The surface this binder covers, on a bacterial protein of the serine hydrolase family, is made mostly of loops and mixes aromatic rings and prolines with polar and acidic side chains. The binder is a 64-residue miniprotein that meets it with its first helix, third helix and tail.

Target sequence: MAKIKNVVIAHCYGCEPSSHWFPWLENELKHDGLKVFVPNFGQDEVPMFDKWASALEAVLQKVDPSETVLIGHSLGGALIPRVLSGWKGEKFKAAFLVAAPFTDLGWPTLRPFFKKGVVGANVVEKVGVVKIFASDNDPYVPLEHAYKYQEILGGEVVIENGKEHLWQEEYEGLLHTVRQLFAGMKI

Starting binder: SKARQRRQRQKFLDKYMKKNPDAAELYARLREEFSADPKYAGLSPDEIGDQTFLELSRRHGLNL

A model of the two together, with the target as the first chain:
């Protein structure tokens, strides 16, 4: 069983690598001996799928997929399965989607991203363990979007209570989940 | 459902605007502007609310 060595964090729309729980998680996981990559997709008002995908893919070329966990928040969570749909390399160890929208949510600025970025039926073959984190009171992303991703990717939907868009500065449940996988636990 | 999502949105907005009075003022102003703007004439009151929430989010850095 391959040991996890890498974690890649894909940030949200209008965010940066230092947003929300990203730097906290990065610090915790580096202390655990993991390499952590947090590519900066920029803060363009109209995010373009090809730009975000190219930045993520550049990082993915630097890692062994079988030893790598992909974690995405919101639009970054939507990015992962859409990039994996075109991925020609080896299967990734795991993907954790956090508050990930399945659609543009009616935001015109997000429409080009979701029009270009399509989830293919083959995406389930590109990743081993999938966990989908959602909050029961997310003001942007309907809970149904988590179940839509589950329908396509498989895996478990983890529902947090009262955590809004899951943008807290520390996310212990997510860290615990990464640590369980790192320890070789069945998750 | 759209109804459940709008309820969750409203609970968040109520809490946020209570803590941020400038956001409450901006929300009310944006809602009036969108309701009166011919560009949005085809939208229902609920759809105007959706648009107002999205624009408030942009201006207050509530990121997706």

Nothing here has been measured: every structure and outcome comes from a computer prediction. Each mutant is made from the running best, initially the starting binder, and compared with it.

## Mutant 1: Ser1 and Phe12

What happens with threonine in place of the binder's Ser1 and leucine in place of Phe12? The backbone of Ser1 hydrogen-bonds to target Glu144, while Phe12, in the first helix, rests against target Pro139, Glu164 and Trp167.

Result: Computed binding drops sharply, and both mutations are discarded. No reliable bound arrangement emerges, so there are no new contacts to inspect. Leucine may cover this patch less well than a flat ring, but the threonine could also contribute.

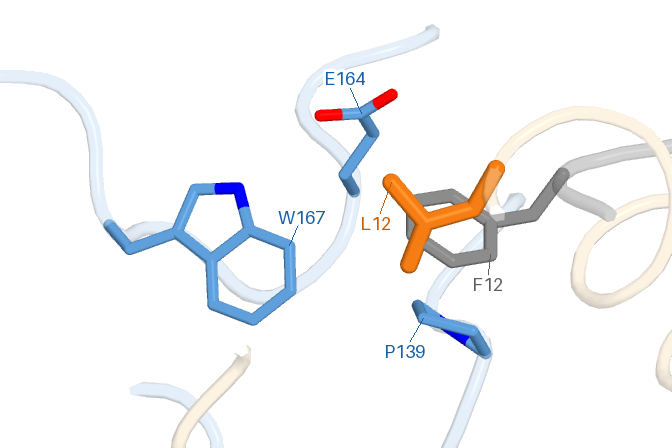
Leucine in place of Phe12 beside target Pro139, Glu164 and Trp167, with the old side chain gray, the new one orange and target residues blue. The close-ups each come from a single predicted structure, whose polar contacts are dashed; the description keeps to bonds found in a majority of the models.

## Mutant 2: Leu64

How does the binder fare with alanine in place of its last residue, Leu64? The leucine nestles among target Tyr13, Leu105, Trp107, Leu110, Tyr140 and His165, and its backbone hydrogen-bonds to target Tyr13, Ser74 and Leu75.

Result: The mutant ranks worse, so leucine stays. Alanine's backbone bonds to target Ser74 and His165, but its packing is reduced to Tyr140. A methyl group is probably too small for this largely hydrophobic pocket.

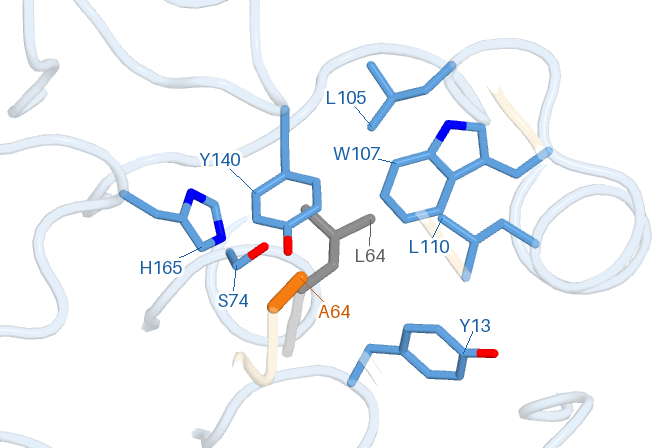
Alanine in place of Leu64, with target Tyr13, Leu105, Trp107, Leu110 and Tyr140.

## Mutant 3: Gln8, Leu54 and Ser57

What follows from histidine in place of Gln8, phenylalanine in place of Leu54 and glutamine in place of Ser57? In the first helix, Gln8 touches target Asn137. In the third, Leu54 and Ser57 lie against target Trp107, and the serine also touches and hydrogen-bonds to target Tyr140.

Result: Computed binding goes down, and none of these mutations is kept. His8 adds a hydrogen bond to the backbone of target Asp136 and Phe54 reaches target Thr109, but Gln57 loses the bond to Tyr140. The binder's Ser1 and Arg4 lose their bonds too. Bulkier side chains may shift the helices, though no single mutation can be blamed.

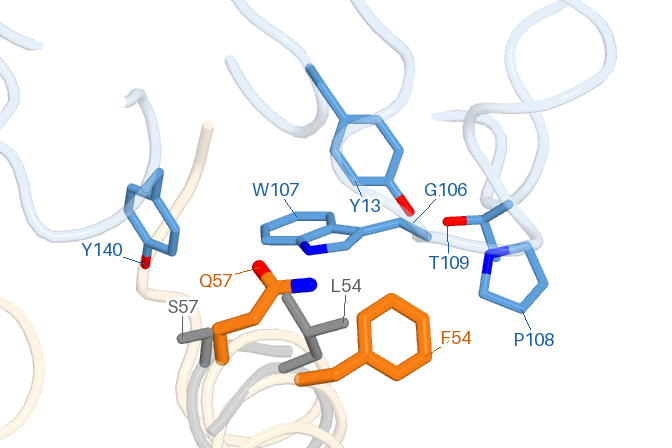
Glutamine in place of Ser57 and phenylalanine in place of Leu54, near target Trp107, Thr109 and Tyr140.

## Mutant 4: Gln8, Arg58 and Asn63

What is the effect of asparagine in place of Gln8, isoleucine in place of Arg58 and glutamine in place of Asn63? Gln8 touches target Asn137, Arg58 in the third helix forms a salt bridge with target Glu45, and Asn63 in the tail lies against target Gly14 and Cys15.

Result: This mutant ranks better and becomes the running best. Asn8 adds a hydrogen bond to the backbone of target Asp136, while the binder's Arg4 loses its own. Ile58 trades the salt bridge for packing on target Trp107. Gln63 keeps the old contacts and hydrogen-bonds to target His20 and the Gly14 backbone. The longer amide and the added hydrophobic contact may both help, but their shares are unknown.

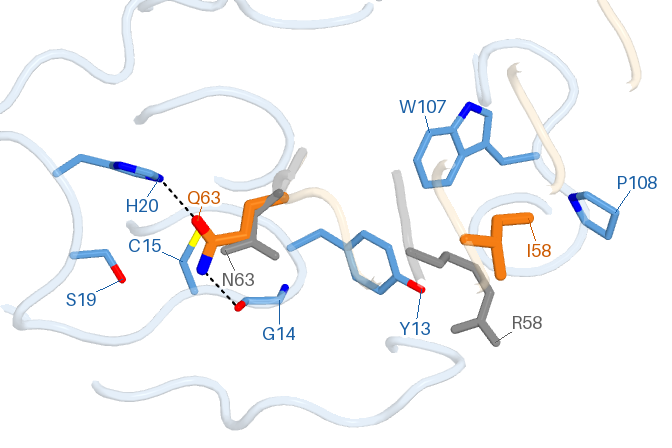
Glutamine in place of Asn63 and isoleucine in place of Arg58, with target Gly14, Cys15, His20 and Trp107.

## Mutant 5: Gln63 and Leu64

How does the tail respond to glycine in place of Gln63 and phenylalanine in place of Leu64? The glutamine bonds to target Gly14 and His20, and the leucine occupies the pocket lined by target Tyr13, Trp107 and Tyr140.

Result: Computed binding goes up, and both mutations carry forward. Gly63 gives up the glutamine's contacts and makes a backbone hydrogen bond to target Tyr140. Phe64 keeps the leucine's backbone bonds and reaches target Pro101 and Val141, though it no longer packs against Tyr13. The ring may fill the pocket more fully, but this pair alone cannot separate its effect from glycine's.

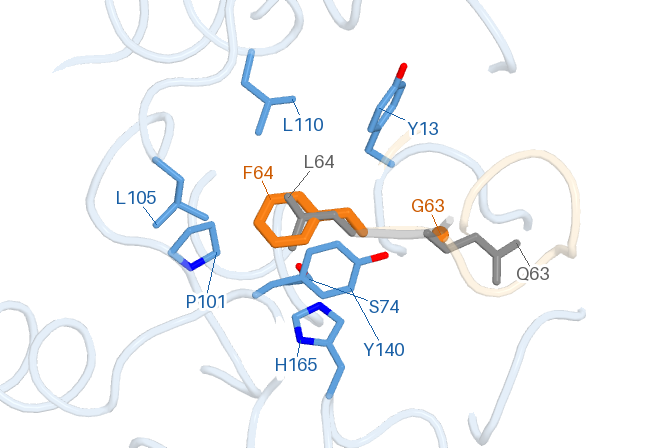
Phenylalanine in place of Leu64 and glycine in place of Gln63, with target Tyr13, Pro101, Leu105, Leu110 and Tyr140.

## Mutant 6: Gly63

What about glutamine in place of Gly63, whose backbone bonds to target Tyr140?

Result: The mutant ranks better and takes over as the running best. Gln63 lies against target Gly14 and Cys15 and hydrogen-bonds to Gly14, Ser19 and His20, while the binder's Phe64 now packs against target Tyr13. The amide probably anchors the tail in a way glycine cannot. This design differs from mutant 4 only at position 64, so the predictions also prefer phenylalanine to leucine there.

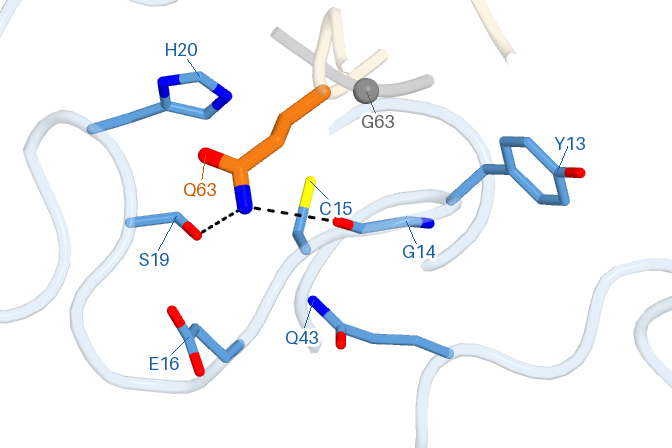
Glutamine in place of Gly63, beside target Gly14, Cys15, Ser19 and His20.

## Mutant 7: Gln5 and Phe64

What comes of alanine in place of Gln5 and leucine in place of Phe64? Gln5, in the first helix, hydrogen-bonds to the backbone of target Asp138 and Pro139 and touches Pro142. Phe64 sits against target Tyr13, Trp107 and Tyr140.

Result: The design ranks far worse and is set aside. Ala5 makes no lasting contact, and the binder's Phe53 loses touch with target Pro139. Leu64 regains its earlier pocket contacts. Losing the amide plausibly loosens the first helix, adding to the cost of the less favored leucine.

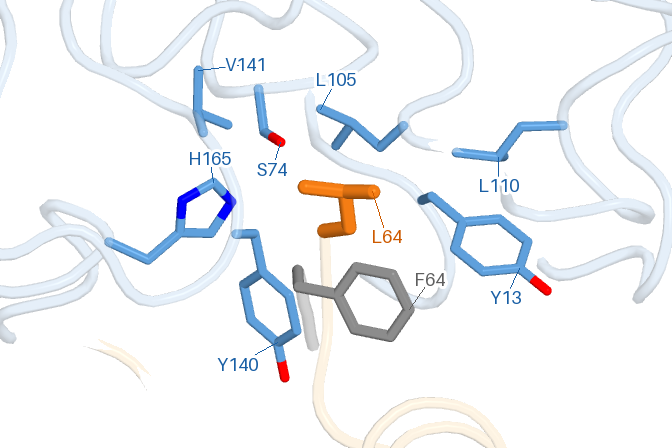
Leucine in place of Phe64, among target Tyr13, Leu105, Leu110, Tyr140 and His165.

## Mutant 8: Phe64

How does tyrosine in place of Phe64 compare? The phenylalanine packs against target Tyr13, Trp107 and Tyr140, with backbone bonds to Tyr13, Ser74 and His165.

Result: Computed binding goes down, so phenylalanine remains. Tyrosine makes the same contacts, which leaves the decline unexplained. One possibility is that its hydroxyl gives up water without finding a partner.

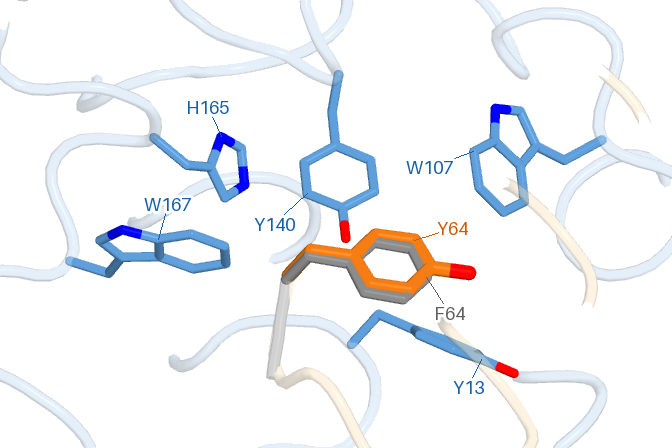
Tyrosine in place of Phe64, with target Tyr13, Trp107, Tyr140 and His165.

## Mutant 9: Gln51 and Phe53

What do valine in place of Gln51 and tryptophan in place of Phe53 do in the third helix? Gln51 hydrogen-bonds to the backbone of target Gly106, and Phe53 leans on target Pro139 and Tyr140.

Result: The ranking is about the same, and the running best stands. Val51 has no stable contact with the target, while Trp53 touches the same residues as phenylalanine. The hydrogen bond may matter little and either ring may serve, unless opposing effects cancel.

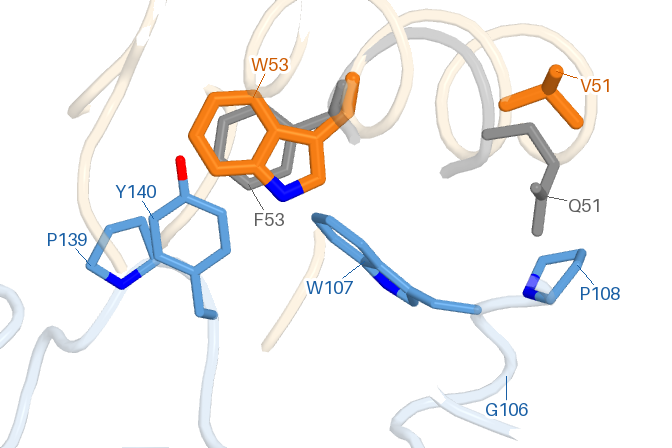
Tryptophan in place of Phe53 and valine in place of Gln51, near target Gly106, Pro139 and Tyr140.

## Mutant 10: Lys15 and Phe64

What happens with threonine in place of Lys15 and leucine in place of Phe64? Lys15, in the first helix, forms a salt bridge with target Glu164, and Phe64 lies against target Tyr13, Trp107 and Tyr140.

Result: Computed binding falls a long way, and neither mutation is retained. Thr15, short and uncharged, loses contact with the target. Leu64 sits in the pocket as before, and the binder's Gln63 loses its bond to target Ser19. The missing salt bridge is a plausible cost, but leucine probably accounts for some of the fall.

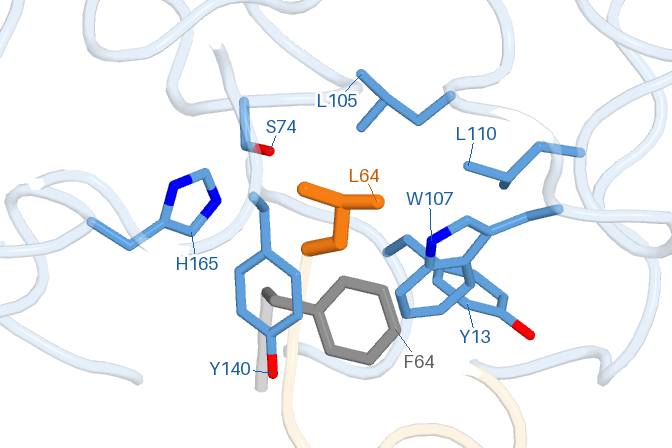
Leucine in place of Phe64, beside target Tyr13, Leu105, Trp107, Leu110 and Tyr140.

## Mutant 11: Gln63 and Phe64

How does the binder do with phenylalanine in place of Gln63 and leucine in place of Phe64? Gln63 bonds to target Gly14, Ser19 and His20, while Phe64 is held in the pocket by packing and backbone bonds.

Result: This pair ranks far worse and is dropped. Phe63 lies against target Tyr13 and Gly14 without hydrogen bonds, and Leu64 touches only Tyr13. Since leucine sits fully in the pocket when it follows asparagine or glutamine, the neighboring ring probably dislodges the tail.

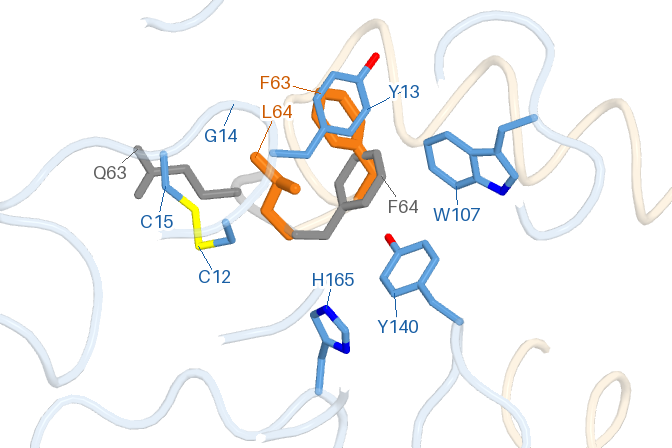
Leucine in place of Phe64 and phenylalanine in place of Gln63, with target Tyr13, Gly14, Trp107 and Tyr140.

## Mutant 12: Gln5 and Leu62

What is the effect of asparagine in place of Gln5 and isoleucine in place of Leu62? Gln5 bonds to the backbone of target Asp138 and Pro139 and touches Pro142. Leu62, in the tail, only grazes target Tyr140 and Trp167.

Result: Computed binding goes up, making this the running best. Asn5 keeps the Asp138 bond and the Pro142 contact, while the binder's Arg9 now touches Pro139 and bonds to its backbone. Ile62 settles against target Trp167. The binder's Ile58 gains contact with target Thr109, although Phe64 loses target Trp107. The shorter amide may make room for the arginine, and isoleucine may fit more snugly; either could explain the gain.

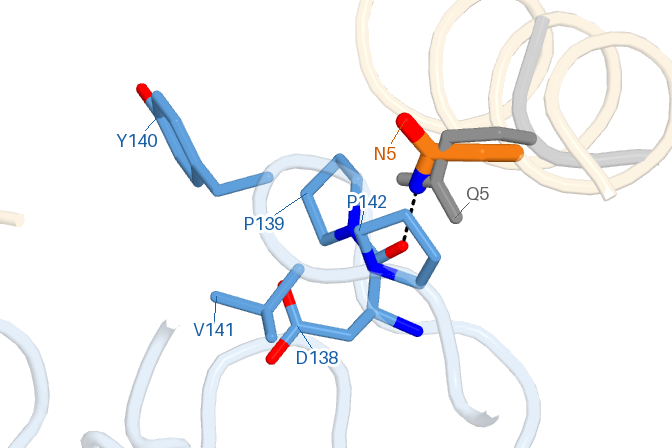
Asparagine in place of Gln5, near target Asp138, Pro139 and Pro142.

## Mutant 13: Asn5 and Phe12

What follows from aspartate in place of Asn5 and tyrosine in place of Phe12? Asn5 bonds to the backbone of target Asp138 and touches Pro142, while Phe12 covers target Pro139, Glu164 and Trp167.

Result: The mutant ranks far worse, leaving the running best unchanged. Asp5 still touches Pro142 but loses the hydrogen bond and brings a negative charge near target Glu144. The binder's Arg9 also loses its bond to Pro139. Tyr12 keeps the ring's contacts. Charge repulsion and the missing amide donor are the likelier causes, though tyrosine is not tested alone.

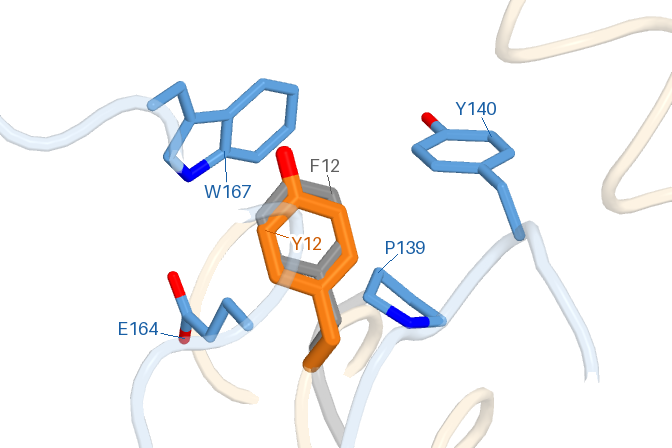
Tyrosine in place of Phe12, against target Pro139, Glu164 and Trp167.

## Mutant 14: Asn8, Arg9 and Gln63

How does the design fare with glutamate in place of Asn8, leucine in place of Arg9 and glutamate in place of Gln63? Asn8 and Arg9 bond to the backbone of target Asp136 and Pro139, respectively, and Gln63 bonds to target Gly14, Ser19 and His20.

Result: Computed binding goes down steeply, and the mutations are rejected. The prediction yields no trustworthy complex. Together these changes remove hydrogen-bond donors and make the binder more negative, which probably suits this acidic surface poorly.

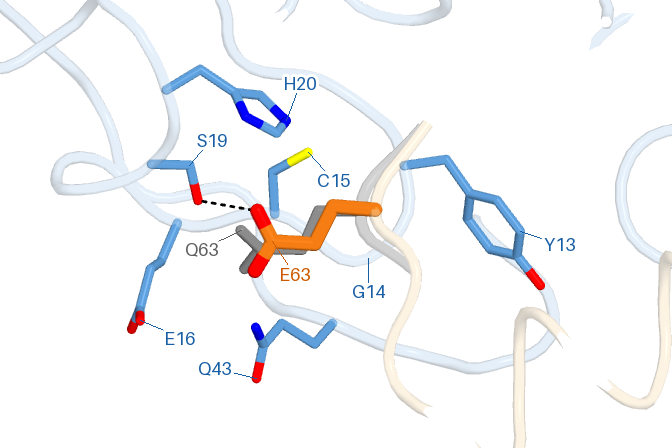
Glutamate in place of Gln63, with target Gly14, Glu16, Ser19 and His20.

## Mutant 15: Asn8 and Gln63

What about lysine in place of Asn8 and proline in place of Gln63? Asn8 bonds to target Asp136 and touches Asn137. Gln63 lies along target Gly14 and Cys15, bonding to Gly14, Ser19 and His20.

Result: It ranks far worse and is not kept. Lys8 preserves the asparagine's contacts, but Pro63 merely touches target His20, and the binder's Ser1 and Asn5 lose their hydrogen bonds. Proline lacks an amide side chain and restricts the backbone, which may hurt the tail, while lysine may disturb the first helix.

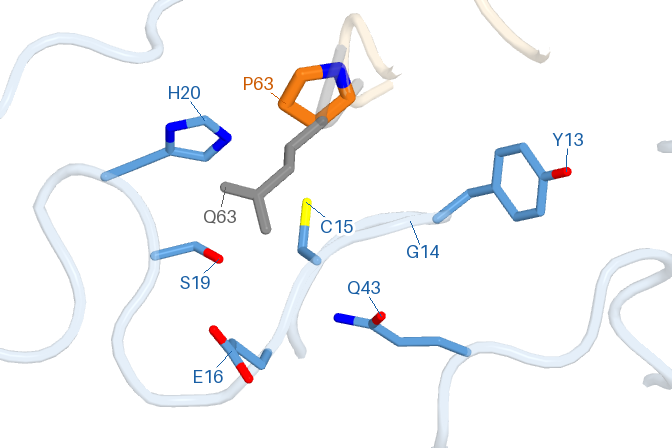
Proline in place of Gln63, beside target Gly14, Cys15, Ser19 and His20.

## What the target wants

The best design overall is mutant 12, which ranks far better than the start and has a confidently predicted interface. It carries asparagine in place of Gln5 and Gln8, isoleucine in place of Arg58 and Leu62, glutamine in place of Asn63 and phenylalanine in place of Leu64.

Final binder: SKARNRRNRQKFLDKYMKKNPDAAELYARLREEFSADPKYAGLSPDEIGDQTFLELSIRHGIQF

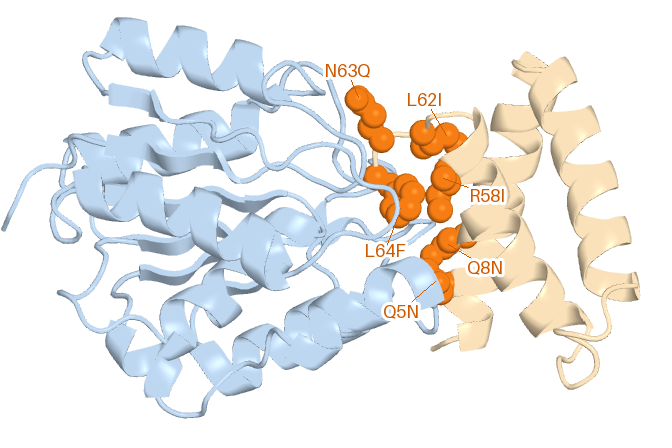
The whole final complex, with the target pale blue, the binder pale orange and side chains that differ from the start as orange spheres.

The clearest preferences lie in the binder's tail. At position 64, the predictions favor phenylalanine over leucine or tyrosine, and leucine over alanine, suggesting a large nonpolar side chain beside target Tyr13 and Tyr140, with its backbone bonded to Tyr13, Ser74 and His165. At position 63 they favor glutamine, which bonds to target Gly14, Ser19 and His20.

Elsewhere the evidence comes from combined mutations. In the first helix, the predictions favor neutral amides at 5 and 8 and arginine at 9, all bonding to the target backbone between Asp136 and Pro139. They also favor keeping Phe12 against target Pro139 and Trp167, and Lys15 opposite target Glu164. The third helix and tail supply hydrophobic contacts through an aromatic ring at 53, Leu54, Ile58 and Ile62, with the small Ser57 bonding to target Tyr140.

The predictions lean against acidic residues at binder positions 5, 8 and 63, a ring or proline at 63, and cutting back the side chains at 5, 12 and 15 to alanine, leucine and threonine, respectively.